Researcher: How does an antibody grip a surface where charged side chains lie among hydrophobic ones, and glycine-containing loops offer little but backbone? That is the problem at this site on a bacterial HIT domain-containing protein.

The target sequence is: MTEDCLFCRIVAGSVPARVAHETDTVLAFHDINPQAPTHVLVIPKAHHRAVGDLDPVTAGAVLQAAHHVAKAEGLADDGYRLVFNTGRDGGQTVFHVHCHVLGGRSMTWPPG

The starting antibody Fv is: VH: QVQLVQSGGGVVQPGRSLKLSCLASGYNFDEFFMNWVKQRPGRGLEWIGRILPGIDFIHYNQDFKDRFTISRDKSKNTLYLQMNSLRPEDTAVYYCARSLYYSLGDWGQGTLVTVSS VL: DIQMTQSPSTLSASVGDRVTITCKASENVEFLLSWYQQKPGKAPKLLIYGITYLQTGVPSRFSGSGSGTDFTLTISSLQPDDFATYYCGQNFGLTLTFGQGTKVEVK

Modeller: It has to reconcile charge pairing with close nonpolar contact. All the structures and outcomes here are computational predictions, judged at the binding interface, rather than measurements. Numbering is sequential along each chain, and antibody residues carry the prefix VH or VL.

At the start, CDR-H2 lies against target R88, G91, T93 and F95, while CDR-H3 meets target E3, D4, L6, R9 and V15. Salt bridges join VH E31 to target R49 and VH R98 to target D4. The VL loops cover target S14, P16 and I32. This is our first reference, meaning the best design so far, on which the next is built and against which it is compared.

Researcher: What does VH L52F/G54L do in CDR-H2?

Modeller: The modelled interface improves, and this becomes the reference. VH F52 rests on target T93 and F95, as the leucine does. Glycine at VH 54 only grazes target R88, whereas leucine lies against both R88 and F95. Elsewhere, VL Y49 gains a hydrogen bond to target R9. Filling the space beside the glycine plausibly helps, but the substitutions arrive together, so neither can take the credit alone.

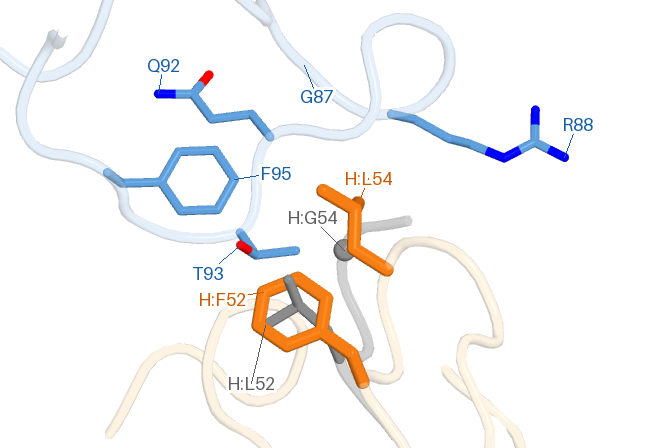
VH L52F/G54L near target G87, R88, Q92, T93 and F95, with old side chains gray, new ones orange and target residues blue. Each close-up shows one of several predicted models, with close polar atoms joined by dashes; a bond that most other predictions lack is treated as absent in the text.

Researcher: What about VH Y102T in CDR-H3 with VL F31Y in CDR-L1?

Modeller: Predicted binding is sharply reduced, and neither is kept. In the reference, VH Y102 covers target L6 and V15, and VL F31 touches target P16 and I32. The variant cannot be placed reliably, so its contacts are unknown. Threonine may be too short for that hydrophobic patch, although this pair cannot separate the two effects.

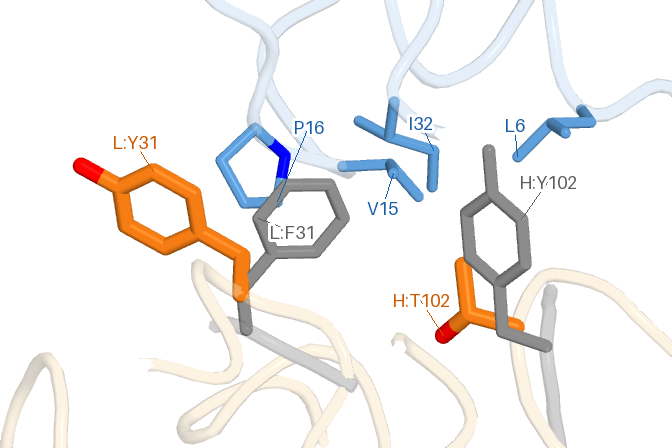
VH Y102T and VL F31Y with target L6, V15, P16 and I32.

Researcher: And VH F32K/L54A, spanning CDR-H1 and CDR-H2?

Modeller: That is a large predicted loss, so the reference stands. It removes the VH F32 ring from target D4 and shortens the side chain that reaches target R88 and F95. Lysine near aspartate might look attractive, but no trustworthy bound arrangement emerges to support a salt bridge. Lost packing at either position could be responsible.

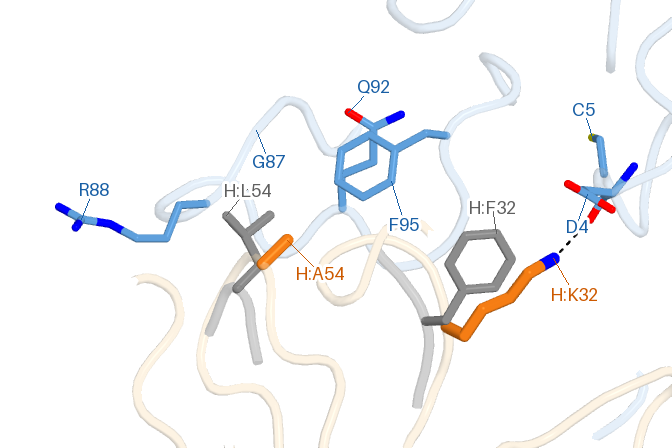
VH F32K/L54A with target D4, C5, G87, R88, Q92 and F95.

Researcher: How does VH L54F fare with VL Y53L in CDR-L2?

Modeller: Predicted affinity falls, and the pair is dropped. VH F54 adds target G87 to the leucine's contacts, and VH Y102 picks up target I32. However, leucine at VL 53 retains only target P16, giving up S14, and VL Y49 loses its hydrogen bond to target R9. The losses on the VL side may outweigh the added contact.

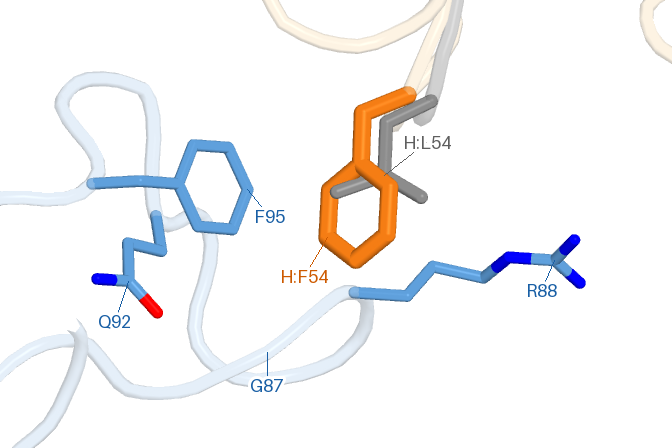
VH L54F beside target G87, R88, Q92 and F95.

Researcher: What happens with VH F32E/I55P?

Modeller: It is predicted to destabilize the complex severely, and the reference stays. VH F32 normally meets target D4, and VH I55 meets target R88 and G91, but the variant's position is too uncertain to assign contacts. Glutamate could repel the aspartate, while proline could distort CDR-H2.

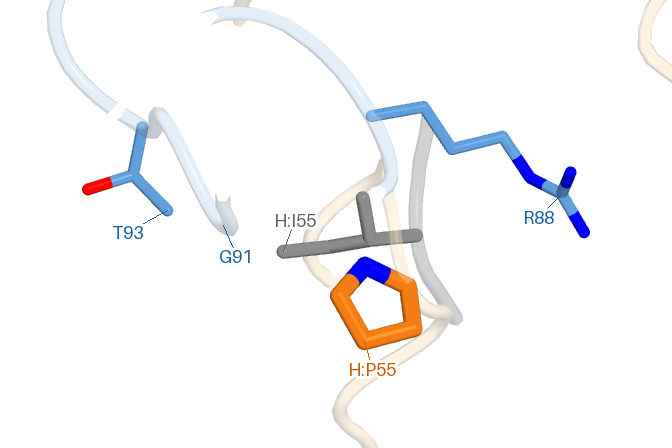
VH I55P, laid onto the reference pose, with target R88, G91 and T93.

Researcher: What follows from VH N28F/Y101H?

Modeller: The modelled interface deteriorates badly, so neither carries forward. VH N28 in CDR-H1 merely brushes target R49, whereas VH Y101 in CDR-H3 sits against target D4, L6 and R9 and hydrogen-bonds to R9. The smaller, more polar histidine may cover that surface poorly. Without a dependable structure for the variant, I cannot exclude harm from VH F28.

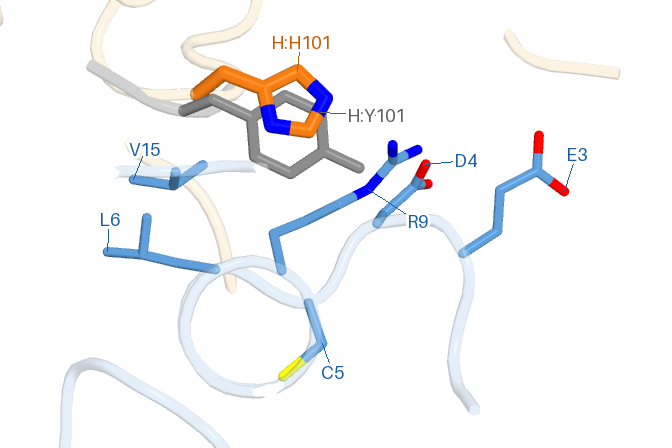
VH Y101H, overlaid on the reference pose, with target E3, D4, C5, L6, R9 and V15.

Researcher: And VH I55L by itself?

Modeller: Predicted affinity rises, giving a new reference. Leucine touches target R88 and G91 just as isoleucine does, and VL E30 actually loses contact with target I32, so the contacts do not explain the gain. Moving the side-chain branch farther from the backbone may allow an easier fit.

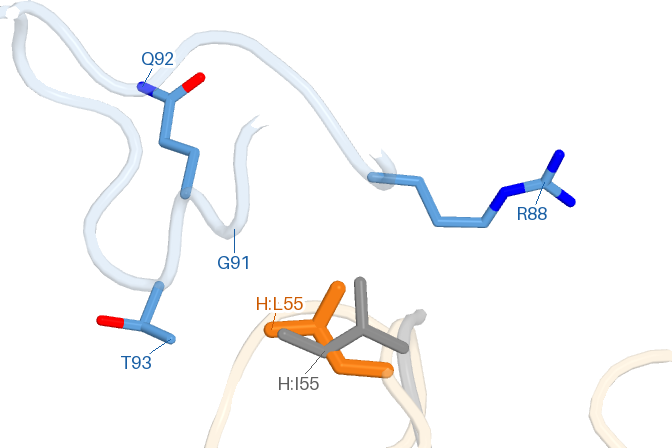
VH I55L beside target R88, G91, Q92 and T93.

Researcher: What does VL Y53F do?

Modeller: Predicted binding is improved, and the substitution joins the reference. The ring stays against target S14 and P16 and now also meets G13. Removing the hydroxyl probably lets it settle more closely on this loop, or spares the cost of burying a polar group.

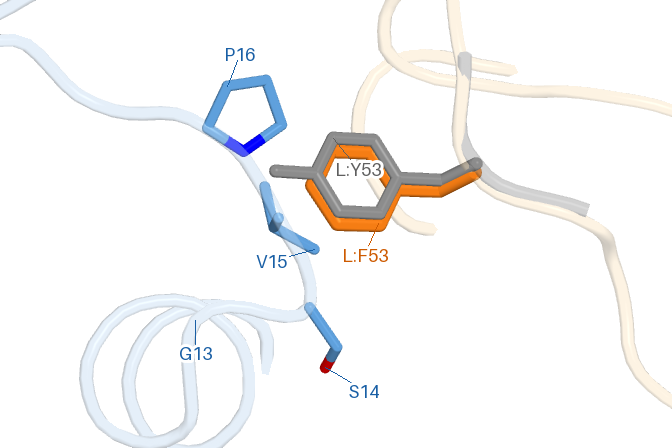
VL Y53F with target G13, S14, V15 and P16.

Researcher: What comes of VH L54Y/F57L, both in CDR-H2?

Modeller: The pair is predicted to stabilize the complex, and both are kept. Tyrosine preserves the contacts with target R88 and F95, adds G87, and hydrogen-bonds to the R88 backbone. VH 57 has no persistent contact with either side chain in place. The visible change is therefore at VH 54, where a flat ring could suit the arginine and neighbouring backbone, but VH L57 may contribute indirectly.

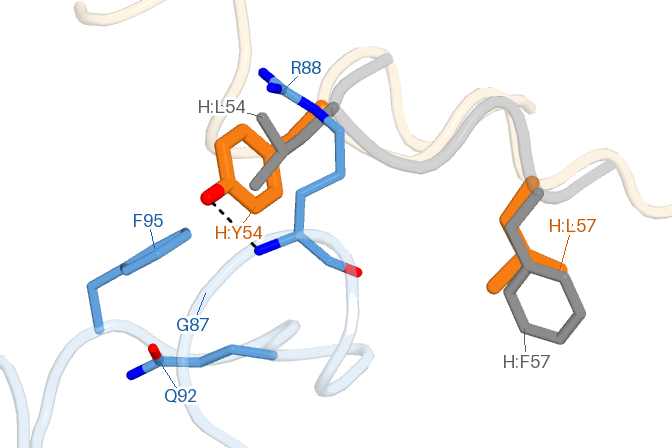
VH L54Y/F57L with target G87, R88, Q92 and F95.

Researcher: What about VH F52L with VL F53Y, restoring their starting residues?

Modeller: This is a predicted loss, and both phenylalanines stay. VH 52 touches target T93 either way, while tyrosine at VL 53 gives up target G13. That agrees with the isolated result for VL Y53F and leaves the contribution of VH 52 unresolved.

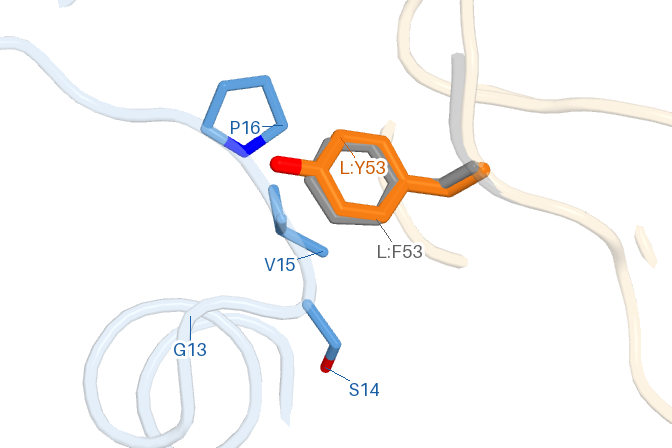
VL F53Y beside target G13, S14, V15 and P16.

Researcher: How does VH N28I/Y54T compare?

Modeller: Predicted affinity falls steeply, and the design is set aside. Neither residue at VH 28 engages the target consistently. Threonine at VH 54 still meets target R88, but loses G87, F95 and the backbone hydrogen bond. Its short reach is the likelier cause.

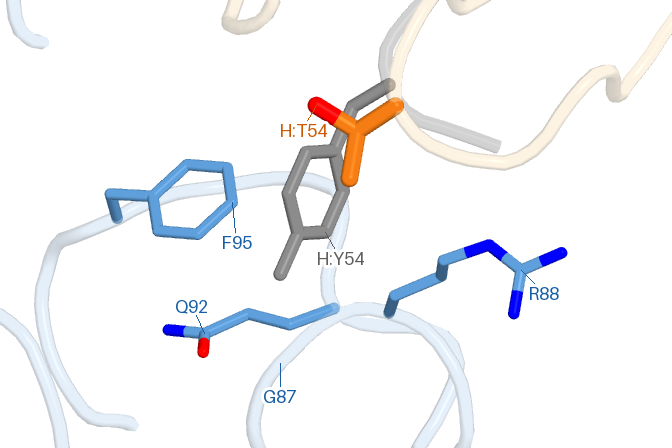
VH Y54T with target G87, R88, Q92 and F95.

Researcher: And VH L55N together with VL F31I?

Modeller: The modelled interface deteriorates markedly, leaving the reference in place. Asparagine at VH 55 keeps target R88 but loses G91. VL F31 spans target P16, A17 and I32, whereas isoleucine reaches only P16. Both positions seem to surrender nonpolar coverage, and either could account for much of the loss.

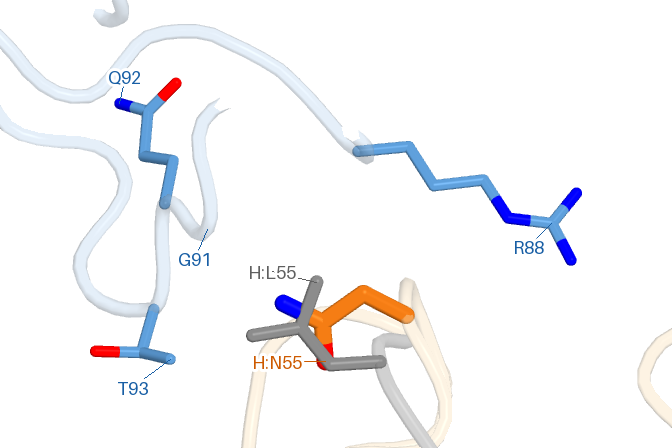
VH L55N near target R88, G91, Q92 and T93.

Researcher: What does VH Y54F do alone?

Modeller: Predicted binding is essentially unchanged, so the reference keeps tyrosine. Phenylalanine covers the same target G87, R88 and F95 without the backbone hydrogen bond. This isolates the hydroxyl and suggests that the ring does most of the work. A hydrogen bond can bring little net benefit when its partners must give up water to form it.

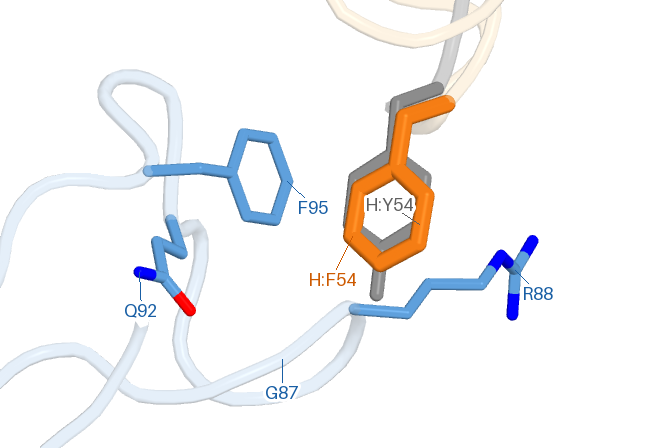
VH Y54F beside target G87, R88, Q92 and F95.

Researcher: What about VH Y54R with VL F53W?

Modeller: Predicted binding is greatly reduced, and neither is adopted. The substitutions replace the rings lying on target G87, R88 and F95 and on target G13, S14 and P16, and no reliable binding geometry results. The new arginine may be repelled by target R88, and tryptophan may be too bulky for its site.

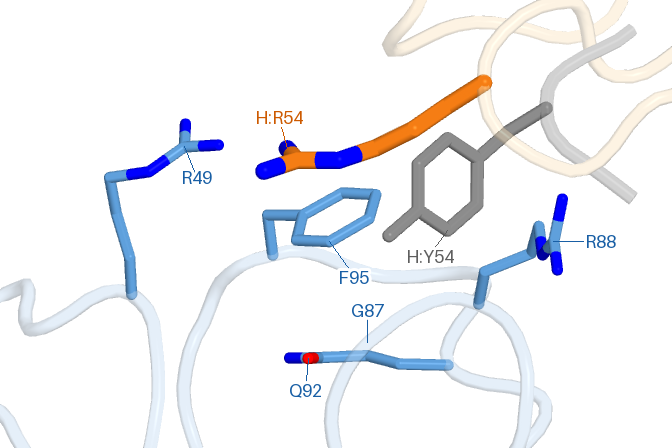
VH Y54R with target R49, G87, R88, Q92 and F95.

Researcher: And VH Y54P?

Modeller: It is predicted to destabilize the complex strongly, so tyrosine stays. Proline only skims target R88, losing G87, F95 and the hydrogen bond. VH Y102 also loses contact with target I32. Since the hydroxyl appears dispensable, the missing aromatic surface or proline's backbone constraint is the probable cause.

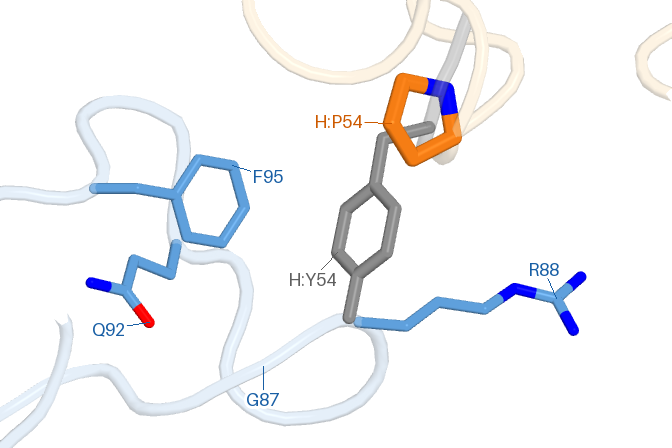
VH Y54P near target G87, R88, Q92 and F95.

Researcher: What happens with VH R98N in CDR-H3?

Modeller: A large predicted loss follows, and arginine is retained. Its salt bridge to target D4 disappears, asparagine makes no lasting contact, and VH L100 comes away from D4 too. The charge pair thus appears to anchor this part of the loop.

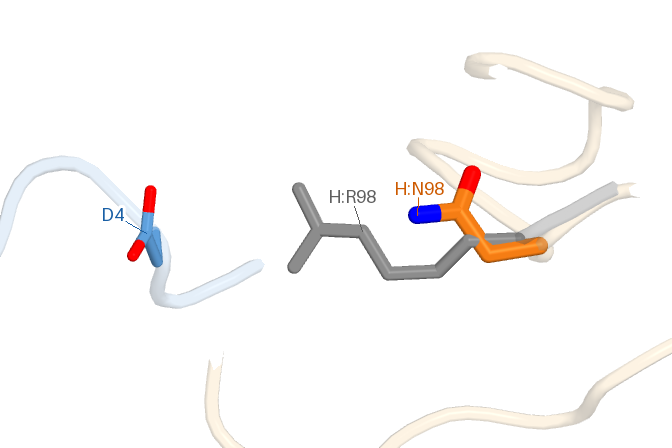
VH R98N with target D4.

Researcher: How does VH Y101F fare with VL F31Y?

Modeller: The modelled interface improves, and both enter the reference. VH F101 still lies against target D4, L6, R9 and V15, although the hydrogen bonds to R9 and the E3 backbone are gone. VL Y31 keeps target P16 and I32 but loses A17. These contacts do not explain the gain, and neither substitution is isolated. Because VL F31Y is tolerated here, VH Y102T looks the likelier source of the earlier loss, though the backgrounds differ.

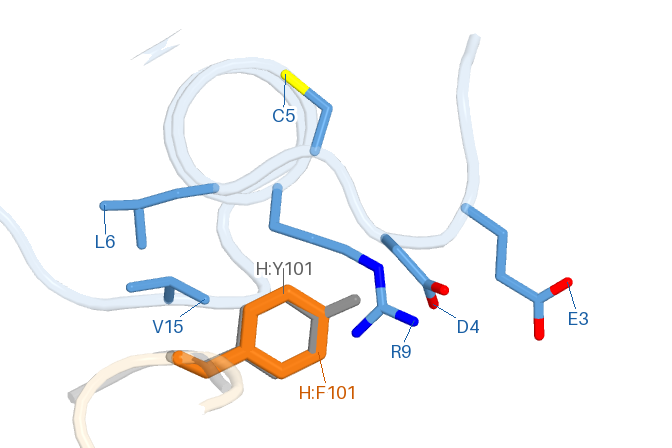
VH Y101F with target E3, D4, C5, L6, R9 and V15.

Researcher: Which design is best overall?

Modeller: This last one, carrying VH L52F/G54Y/I55L/F57L/Y101F and VL F31Y/Y53F. It shows a large predicted gain over the start, and its interface is modelled with confidence.

Its sequence is: VH: QVQLVQSGGGVVQPGRSLKLSCLASGYNFDEFFMNWVKQRPGRGLEWIGRIFPYLDLIHYNQDFKDRFTISRDKSKNTLYLQMNSLRPEDTAVYYCARSLFYSLGDWGQGTLVTVSS VL: DIQMTQSPSTLSASVGDRVTITCKASENVEYLLSWYQQKPGKAPKLLIYGITFLQTGVPSRFSGSGSGTDFTLTISSLQPDDFATYYCGQNFGLTLTFGQGTKVEVK

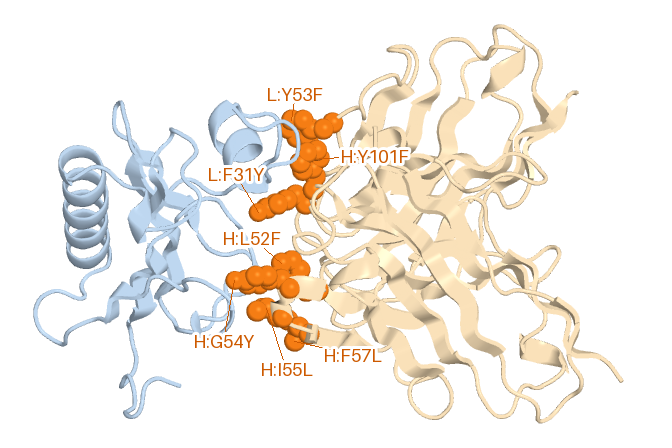
The whole final complex, with the target pale blue, the antibody pale orange and side chains that differ from the start as orange spheres.

Researcher: What, then, does this target want from a binder?

Modeller: The predictions favor a charged anchor amid broad aromatic and aliphatic contact. The anchor is arginine at VH 98, paired with target D4. In CDR-H2, they favor tyrosine or phenylalanine at VH 54 across target G87, R88 and F95, and leucine at VH 55 against target R88 and G91. At VL 53, phenylalanine is preferred over tyrosine beside target S14 and P16.

Paired substitutions give less direct support for phenylalanine or tyrosine rings elsewhere: VH F32 on target D4, VH F101 and Y102 over target L6 and V15, and VL Y31 on target P16 and I32. The salt bridge from VH E31 to target R49 persists, but its value is untested.

The predictions argue against removing the anchor, shrinking those rings or placing proline at VH 54. More tentatively, they disfavor charged residues at VH 32 or 54 and proline or asparagine at VH 55. At this site, keeping a ring against the target appears to matter more than the hydrogen bonds its hydroxyl can add.